Researcher: How does a nanobody grip a site where greasy side chains lie among lysines and glutamates, whose charges are costly to take out of water? The target is a Clostridium nucleotidyltransferase substrate binding protein of the HI0074 family.

Target sequence: MNSLNNERLKYISISMQDVIKDLDEIISIYDSQPIVIQKHLEQSFRTSFLQYKELLGNYMSQCLKILAISVNKITYADAIELCIKEEFLPKNEIVLYKTLSKFRNDTAHVYKKPPFKVLIEFYKEHRDFLINIIKTINSVIKKG

Starting nanobody, numbered sequentially along the chain: EVQLVESGGGLVQAGGSLRLSCVASGIPISDDLMAWYRQPPGNERDWVATIVLEVTLYADSVKGRFTVSRDNAKNTLYLQMNSLEPEDTATYYCWDNDNDIWGQGTLVTVSS

The predicted pose of the binder on its target:
């Protein structure tokens, strides 16, 4: 039972680390590229950034399952607070977690895609927050 | 009627300050991703600053000089612009990402 959860958590952690590598690489080469390549890099950045969000959601689902809490009986904000309390997420300002949830690729509202420049600036300013989540997941895996 | 109305633009000398306002009506903006964009004469519209919840983000060209803020009681977004440079000359637009609504813009001219 615990070993199955550990393998799922390892996959999430490794995948998040791969996303960070991809985002860092895009940032490092972006300014030196022709405009047509920059447009492709913007799409890749957006897709990878939103993949990080999906992986975080999958991790939180695993954490709630460990706590025997039904997903449909808890709000996102309460789930974040509980995961911080249980040391499944790092103690960062809850506003950063809520801000991540506002960056959505909502296909029902296709015109509401977050602008690339907003996403890249958020990433540059809050990269340590995203890395702290990964470090915390790795700590959870080691403890378990 | 749902609209965003910018104000506070004008002519200012380099080194000066201006405060832009964006008053929203017909929708609350308290939890929305709100942004300021600017369009320099003859150029594309560029992102300036974003506020989402309490998190603020800035383009590199304005960091340390501009401050975006929101007054929920007045349903108003602000842009405080300090240490203005001629390169800041543009029409400034307020944008509500959640509702995809733009204001009409307010012209800022920075003279040397």
């Amino acid at each position: 039972m615990n070993s199955l959860n550990n393998e799922r958590l390892k996959y999430i952690s490794i995948s998040m680390q791969d996303v960070i590598k991809d985002l860092d690489e895009i940032i490092s080469i972006y300014d030196s590229q022709p405009i047509v390549i920059q447009k492709h890099l913007e799409q890749s950045f957006r897709t990878s950034f939103l993949q990080y969000k999906e992986l975080l959601g999958n991790y939180m689902s695993q954490c709630l399952k460990i706590l025997a809490i039904s997903v449909n009986k808890i709000t996102y904000a309460d789930a974040i607070e509980l995961c911080i309390k249980e040391e499944f997420l790092p103690k960062n300002e809850i506003v950063l977690y809520k801000t991540l949830s506002k960056f959505r690729n909502d296909t029902a509202h296709v015109y509401k895609k977050p602008p690339f420049k907003v996403l890249i600036e958020f990433y540059k300013e809050h990269r340590d927050f995203l890395i702290n989540i990964i470090k915390t997941i790795n700590s959870v895996i080691k403890k378990g | 009627e749902v609209q965003l109305v910018e104000s506070g633009g004008g002519l200012v000398q380099a080194g000066g300050s201006l405060r832009l306002s964006c008053v929203a009506s017909g929708i609350p903006i308290s939890d929305d991703l709100m942004a300021w964009y600017r369009q320099p004469p003859g150029n594309e519209r560029d992102w300036v600053a974003t506020i989402v919840l309490e998190v603020t983000l800035y383009a590199d060209s304005v960091k340390g000089r501009f401050t975006v803020s929101r007054d929920n009681a007045k349903n108003t977004l602000y842009l405080q612009m300090n240490s203005l440079e001629p390169e800041d000359t543009a029409t400034y637009y307020c944008w509500d990402n959640d509702n995809d609504i733009w204001g009409q813009g307010t012209l800022v001219t920075v003279s040397s």

Modeller: It has to cover the nonpolar surface while leaving those charges paired or wet. Every structure and binding effect discussed here is computed, not measured. Each trial is compared with the parent sequence, the best design up to that point.

Researcher: What does p.Glu54Tyr + p.Asp98Leu do?

Modeller: It underperforms in silico. In the parent sequence, Glu54 in CDR2 only grazes target Val95, while Asp98 in CDR3 forms a salt bridge with target Lys102. Leucine cannot pair with that charge, which may matter, but the variant has no reliable placement and the changes cannot be separated.

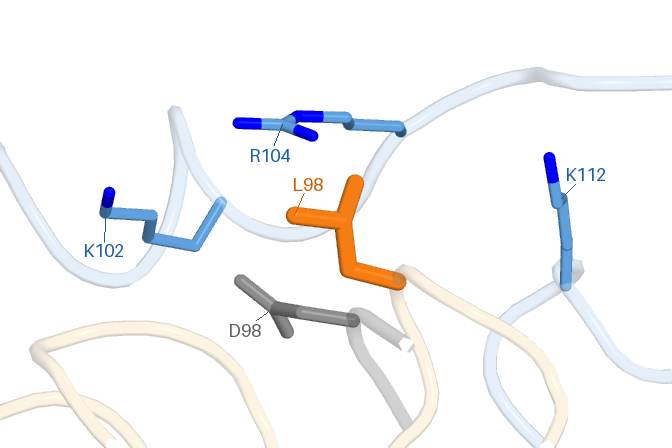
Close-up of p.Asp98Leu with target Lys102, Arg104 and Lys112, showing the old side chain gray, the new one orange and the target's residues blue. Here and below, any dashes link polar atoms that lie close in one sampled model; a bond that most other predictions lack is treated as absent in the text.

Researcher: And p.Val52Pro + p.Tyr58Glu, both in CDR2?

Modeller: That ranks far worse. Val52 rests against target Thr99 and Lys102, and Tyr58 brushes target Glu121. Proline might distort the loop, or glutamate might repel Glu121, but the complex is too uncertain to tell.

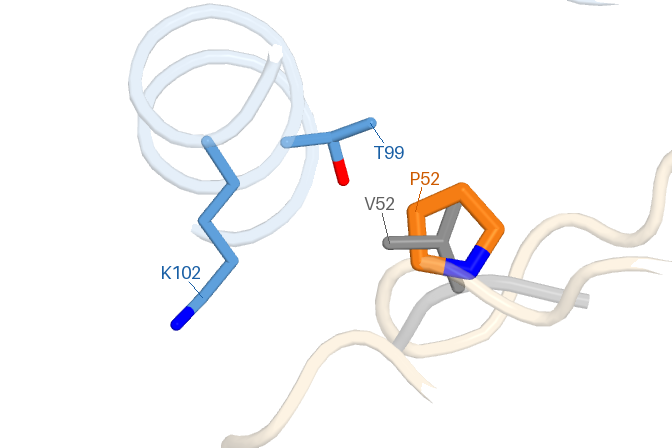
The p.Val52Pro change with target Thr99 and Lys102.

Researcher: What about p.Asn97His in CDR3?

Modeller: It is predicted to be neutral. Asn97 skims target Lys112 and Lys113, whereas histidine hydrogen-bonds to the Lys112 backbone. The bond brings no evident gain, so the parent sequence stays.

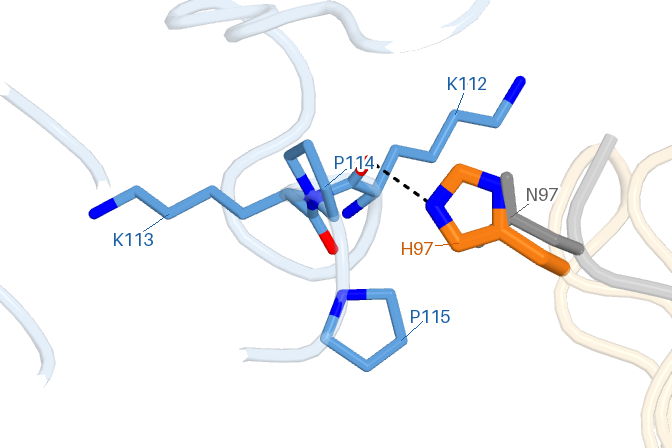
The p.Asn97His change with target Lys112, Lys113, Pro114 and Pro115.

Researcher: How does p.Asp31Pro + p.Thr56Trp fare?

Modeller: The modelled interface deteriorates sharply, leaving no dependable arrangement. Asp31 in CDR1 makes a backbone hydrogen bond with target Lys102, and Thr56 in CDR2 hardly reaches target Glu125. Either proline's rigidity or tryptophan's bulk could be responsible.

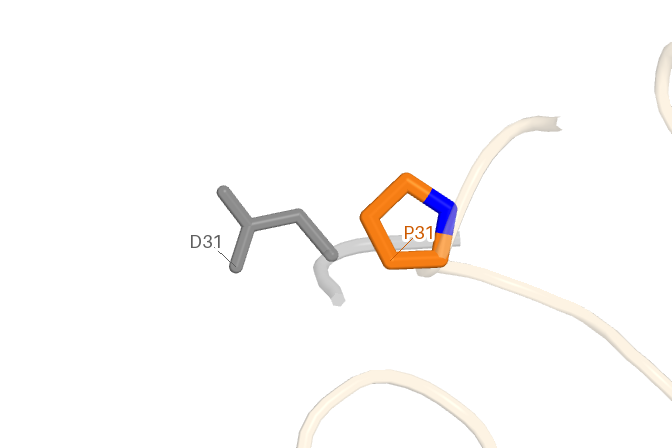
The p.Asp31Pro change, with no target residue close enough to draw.

Researcher: Take p.Val55Asn + p.Asn99Glu.

Modeller: The pair is predicted to be strongly deleterious, with no trustworthy placement. Val55 in CDR2 sits against target Thr99 and Phe122, while Asn99 in CDR3 has no lasting contact. A polar amide plausibly suits that patch poorly, though the glutamate could contribute.

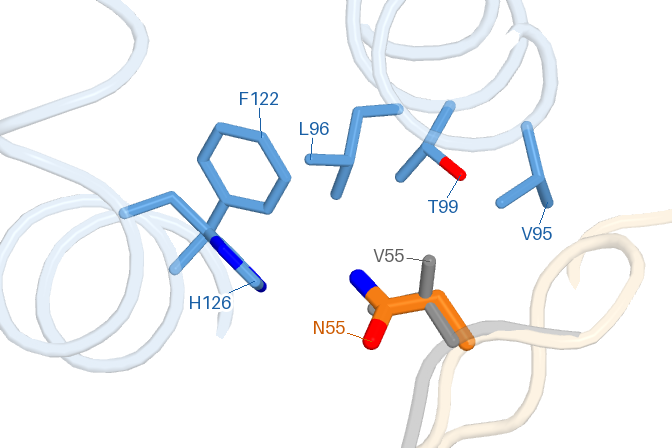
The p.Val55Asn change with target Val95, Leu96, Thr99, Phe122 and His126.

Researcher: And p.Val55Phe alone?

Modeller: It underperforms badly in silico. Phenylalanine keeps valine's nonpolar character, yet the binder no longer settles convincingly. The ring may be too large for the space by target Thr99 and Phe122.

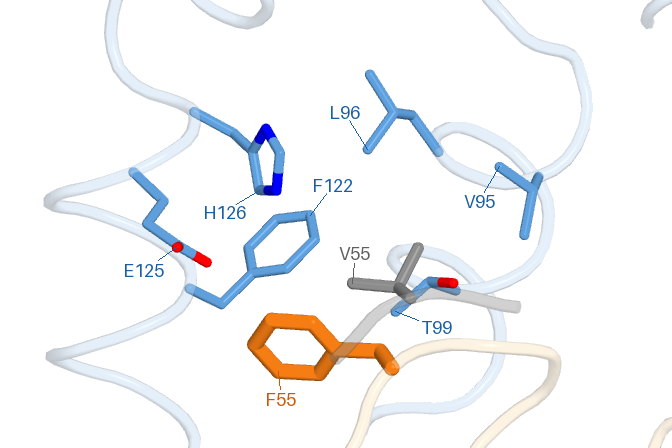
The p.Val55Phe change with target Val95, Thr99, Phe122 and Glu125.

Researcher: What happens with p.Asp31Leu + p.Asn97Thr?

Modeller: It ranks much worse, and its contacts cannot be read reliably. Leucine could in principle keep Asp31's backbone bond to target Lys102, and Asn97 touches the target only lightly, so the old contacts offer no clear explanation.

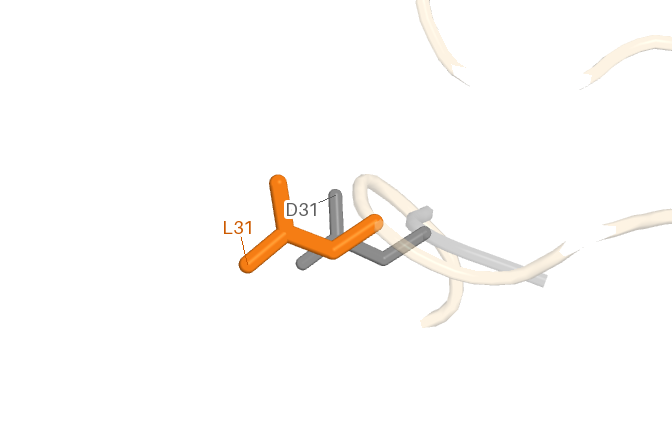
The p.Asp31Leu change, with no target residue near enough to show.

Researcher: What does p.Val55Ser give?

Modeller: It is predicted to diminish binding greatly, and the placement becomes uncertain. Serine is small and polar, so it probably cannot replace valine's nonpolar contact with target Thr99 and Phe122.

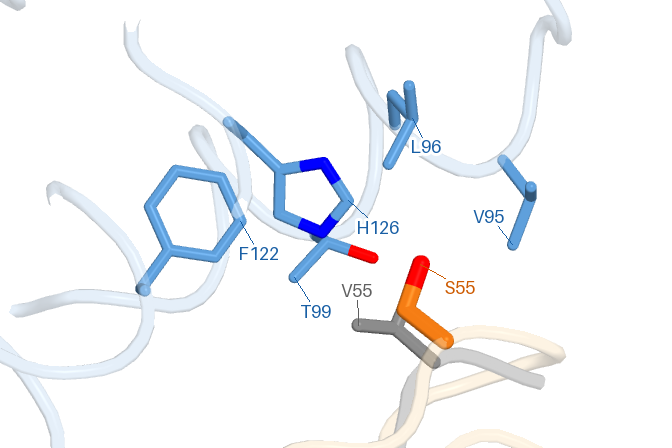
The p.Val55Ser change with target Val95, Leu96, Thr99 and Phe122.

Researcher: And p.Val55Tyr?

Modeller: The modelled interface deteriorates severely, again without a credible complex. Together with phenylalanine and serine, this suggests that the spot beside target Phe122 selects for size as well as greasiness.

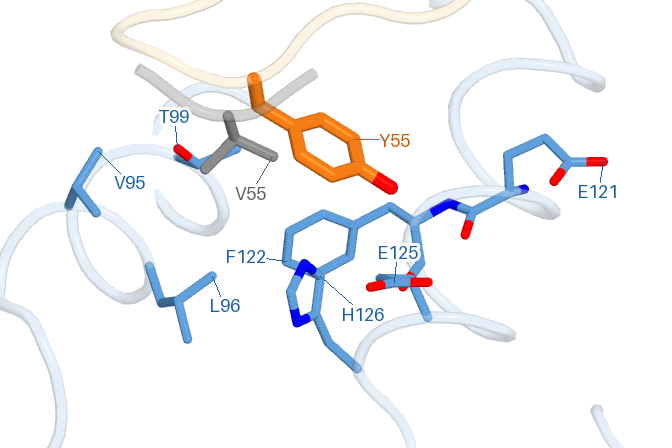
The p.Val55Tyr change with target Thr99, Glu121, Phe122 and His126.

Researcher: How about p.Leu33Ile + p.Val52Ile?

Modeller: It outperforms in silico and becomes the parent sequence. Residue 33 in CDR1 shifts from target Phe103 to Lys102. Ile52 keeps valine's contacts with target Thr99 and Lys102 and adds Phe103. Its extra carbon may fill space while preserving valine's branching, although neither change is tested alone.

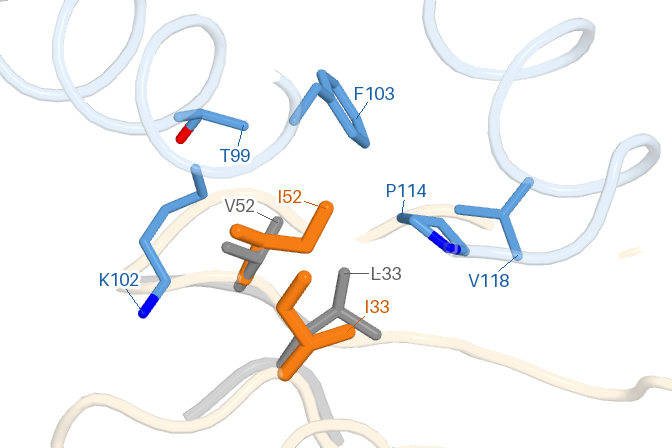
The p.Leu33Ile + p.Val52Ile changes with target Thr99, Lys102, Phe103, Pro114 and Val118.

Researcher: What of p.Tyr58Lys + p.Asp98Lys?

Modeller: This ranks worse. Lys58, like the tyrosine, only skirts target Glu121. Asp98 now lies against target Tyr111, and Lys98 adds Val110, but binder Trp95 loses its contact with target Pro115. That loss may outweigh the gain.

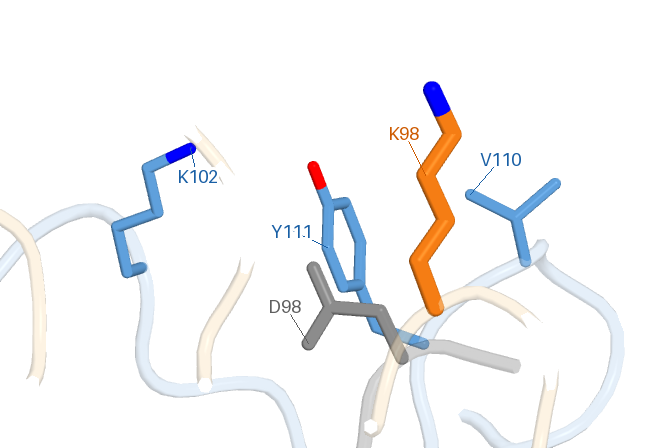
The p.Asp98Lys change with target Lys102, Val110 and Tyr111.

Researcher: And p.Leu53Pro in CDR2?

Modeller: It is predicted to be highly deleterious. Leu53 leans on target Val95 and Lys98, whereas proline merely grazes Thr99. Binder Ile52 gains a backbone hydrogen bond to target Thr99, but binder Asn97 loses one to the backbone of target Lys112. Lost nonpolar contact and a reshaped loop are likely causes.

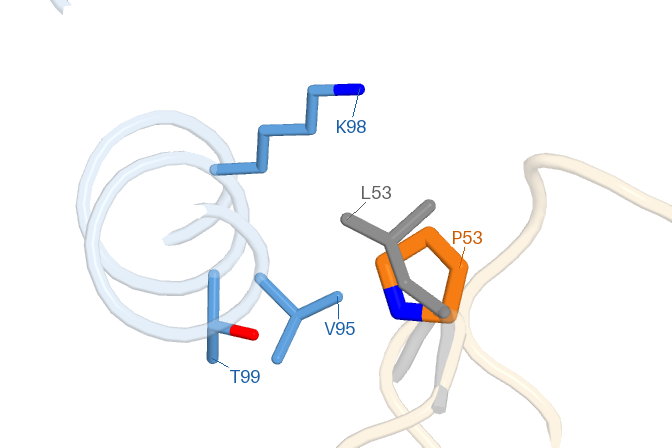
The p.Leu53Pro change with target Val95, Lys98 and Thr99.

Researcher: What does p.Asn99Arg do?

Modeller: It is predicted to boost binding and is carried forward. Neither asparagine nor arginine holds a persistent contact with the target, so the contacts do not explain the gain.

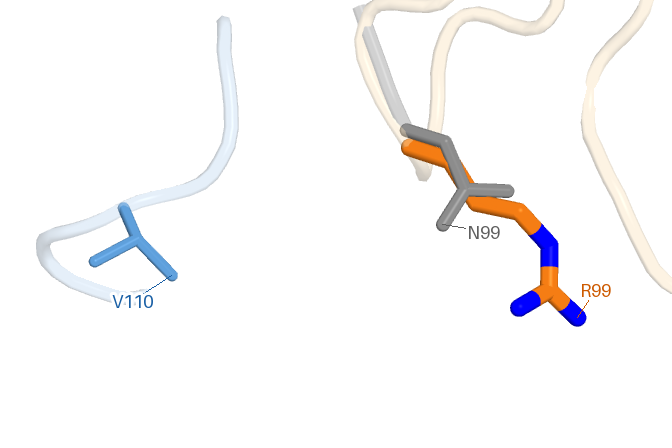
The p.Asn99Arg change with target Val110.

Researcher: How does p.Ile52Leu compare?

Modeller: It ranks far worse, with no reliable placement. Ile52 fits against target Thr99, Lys102 and Phe103. Leucine has the same atoms but branches farther from the backbone than isoleucine or valine, so shape appears to matter here.

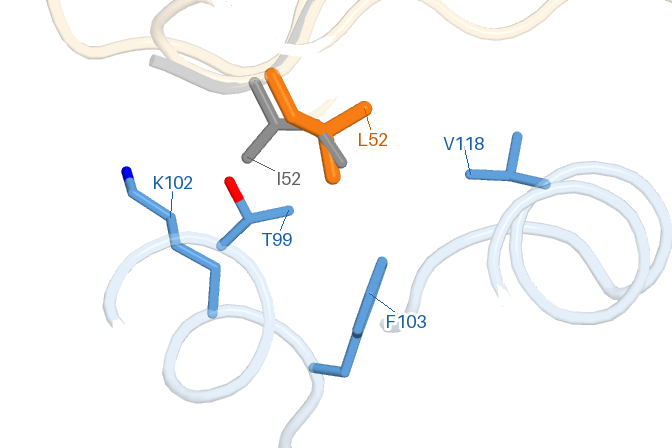
The p.Ile52Leu change with target Thr99, Lys102, Phe103 and Val118.

Researcher: And p.Ile52Ser + p.Asn97Tyr?

Modeller: The modelled interface deteriorates greatly and its geometry becomes doubtful. Serine gives up isoleucine's nonpolar bulk, while tyrosine puts a ring where Asn97 lightly meets the target loop from Lys112 to Pro115. Either could be costly.

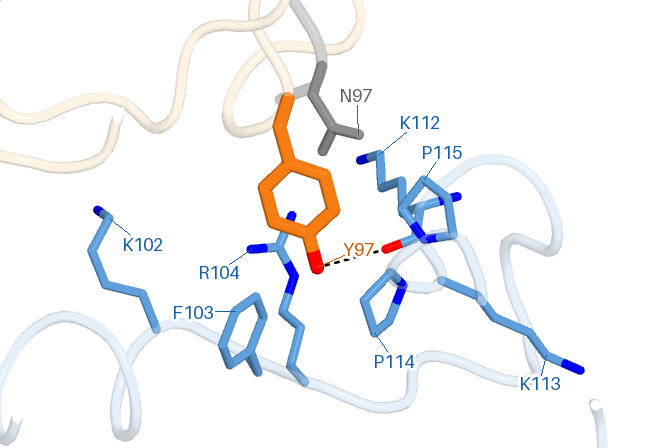
The p.Asn97Tyr change with target Lys102, Phe103, Lys112, Lys113, Pro114 and Pro115.

Researcher: What about p.Val55Leu + p.Tyr58Pro?

Modeller: It underperforms heavily in silico. Val55 now meets target Val95, Thr99 and Phe122. Leucine keeps the latter two and trades Val95 for Leu96 and His126, while Pro58 still only brushes target Glu121. Wider contact is no guarantee of fit: leucine may crowd the site, or proline may strain the backbone.

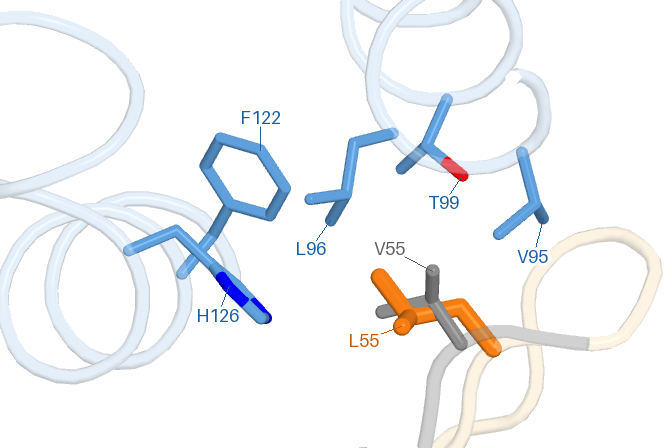
The p.Val55Leu change with target Val95, Leu96, Thr99, Phe122 and His126.

Researcher: And p.Leu53Arg + p.Asn97Ser?

Modeller: That is predicted to diminish binding sharply, and no convincing complex emerges. Arginine brings positive charge to where Leu53 meets target Val95 and Lys98, so repulsion is plausible. Serine's effect by the target's Lys112 loop cannot be separated out.

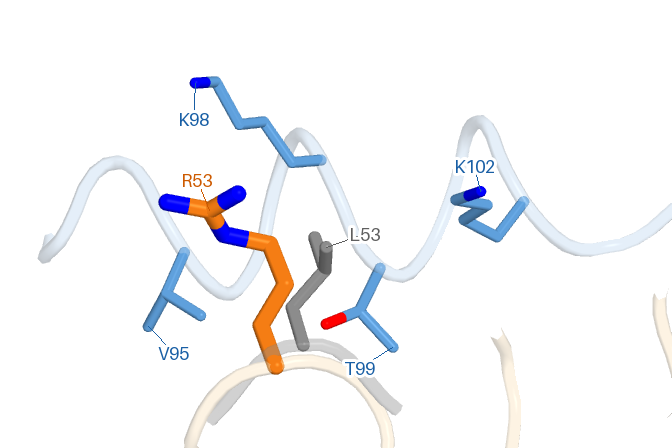
The p.Leu53Arg change with target Val95, Lys98, Thr99 and Lys102.

Researcher: How does p.Pro28Thr + p.Ile33Met, both in CDR1, fare?

Modeller: The modelled interface improves, and both changes are kept. Residue 28 makes no lasting target contact either way. Ile33 lies against target Lys102, whereas the longer, flexible methionine reaches Phe103 and Pro114. That nonpolar pairing may help, but so might removing proline from the loop.

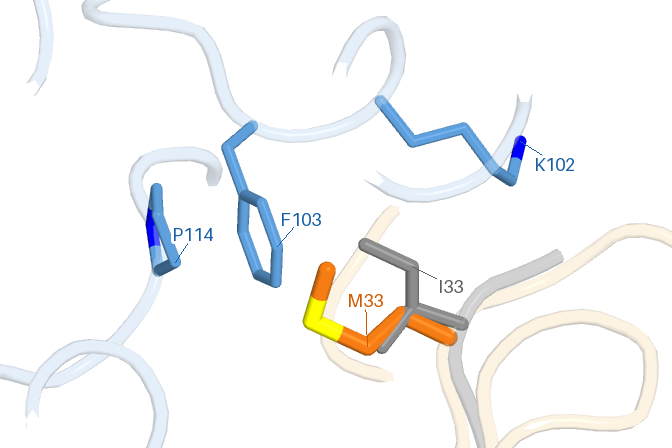
The p.Ile33Met change with target Lys102, Phe103 and Pro114.

Researcher: Which design is best overall?

Modeller: The one carrying p.Pro28Thr + p.Leu33Met + p.Val52Ile + p.Asn99Arg. It ranks far better than the start, with moderate confidence in its predicted interface.

Final sequence: EVQLVESGGGLVQAGGSLRLSCVASGITISDDMMAWYRQPPGNERDWVATIILEVTLYADSVKGRFTVSRDNAKNTLYLQMNSLEPEDTATYYCWDNDRDIWGQGTLVTVSS

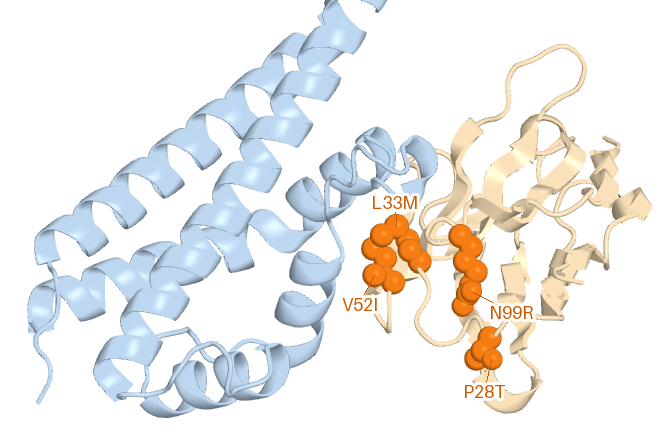
The whole final complex, with the target pale blue, the binder pale orange and side chains that differ from the start as orange spheres.

Researcher: So what does this target want from a binder?

Modeller: The predictions favor closely fitted aliphatic side chains in CDR2: Ile52 against target Thr99, Lys102 and Phe103, Leu53 against Val95, Lys98 and Lys102, and Val55 against Val95 and Thr99. Binder Met33 covers target Phe103 and Pro114, and binder Arg99 is favored for unexplained reasons.

Other contacts persist without being varied. Binder Trp47, Thr50 and Leu57 cover the target helix from Lys117 to Phe122, and binder Trp95 meets target Pro115. Binder Asp46 pairs with target Lys117, and binder Lys63 with target Glu121 and Glu125, although binder Asp60 remains near the like-charged Glu121. Binder Asp31 and Asn97 add hydrogen bonds to target Lys102 and Lys112, respectively.

The predictions argue against aromatic or small polar residues at binder position 55, leucine at 52 and proline at 53. With less certainty, since those changes come in pairs, they also disfavor replacing Asp31 or Asp98, placing arginine at 53, or putting proline elsewhere in CDR2.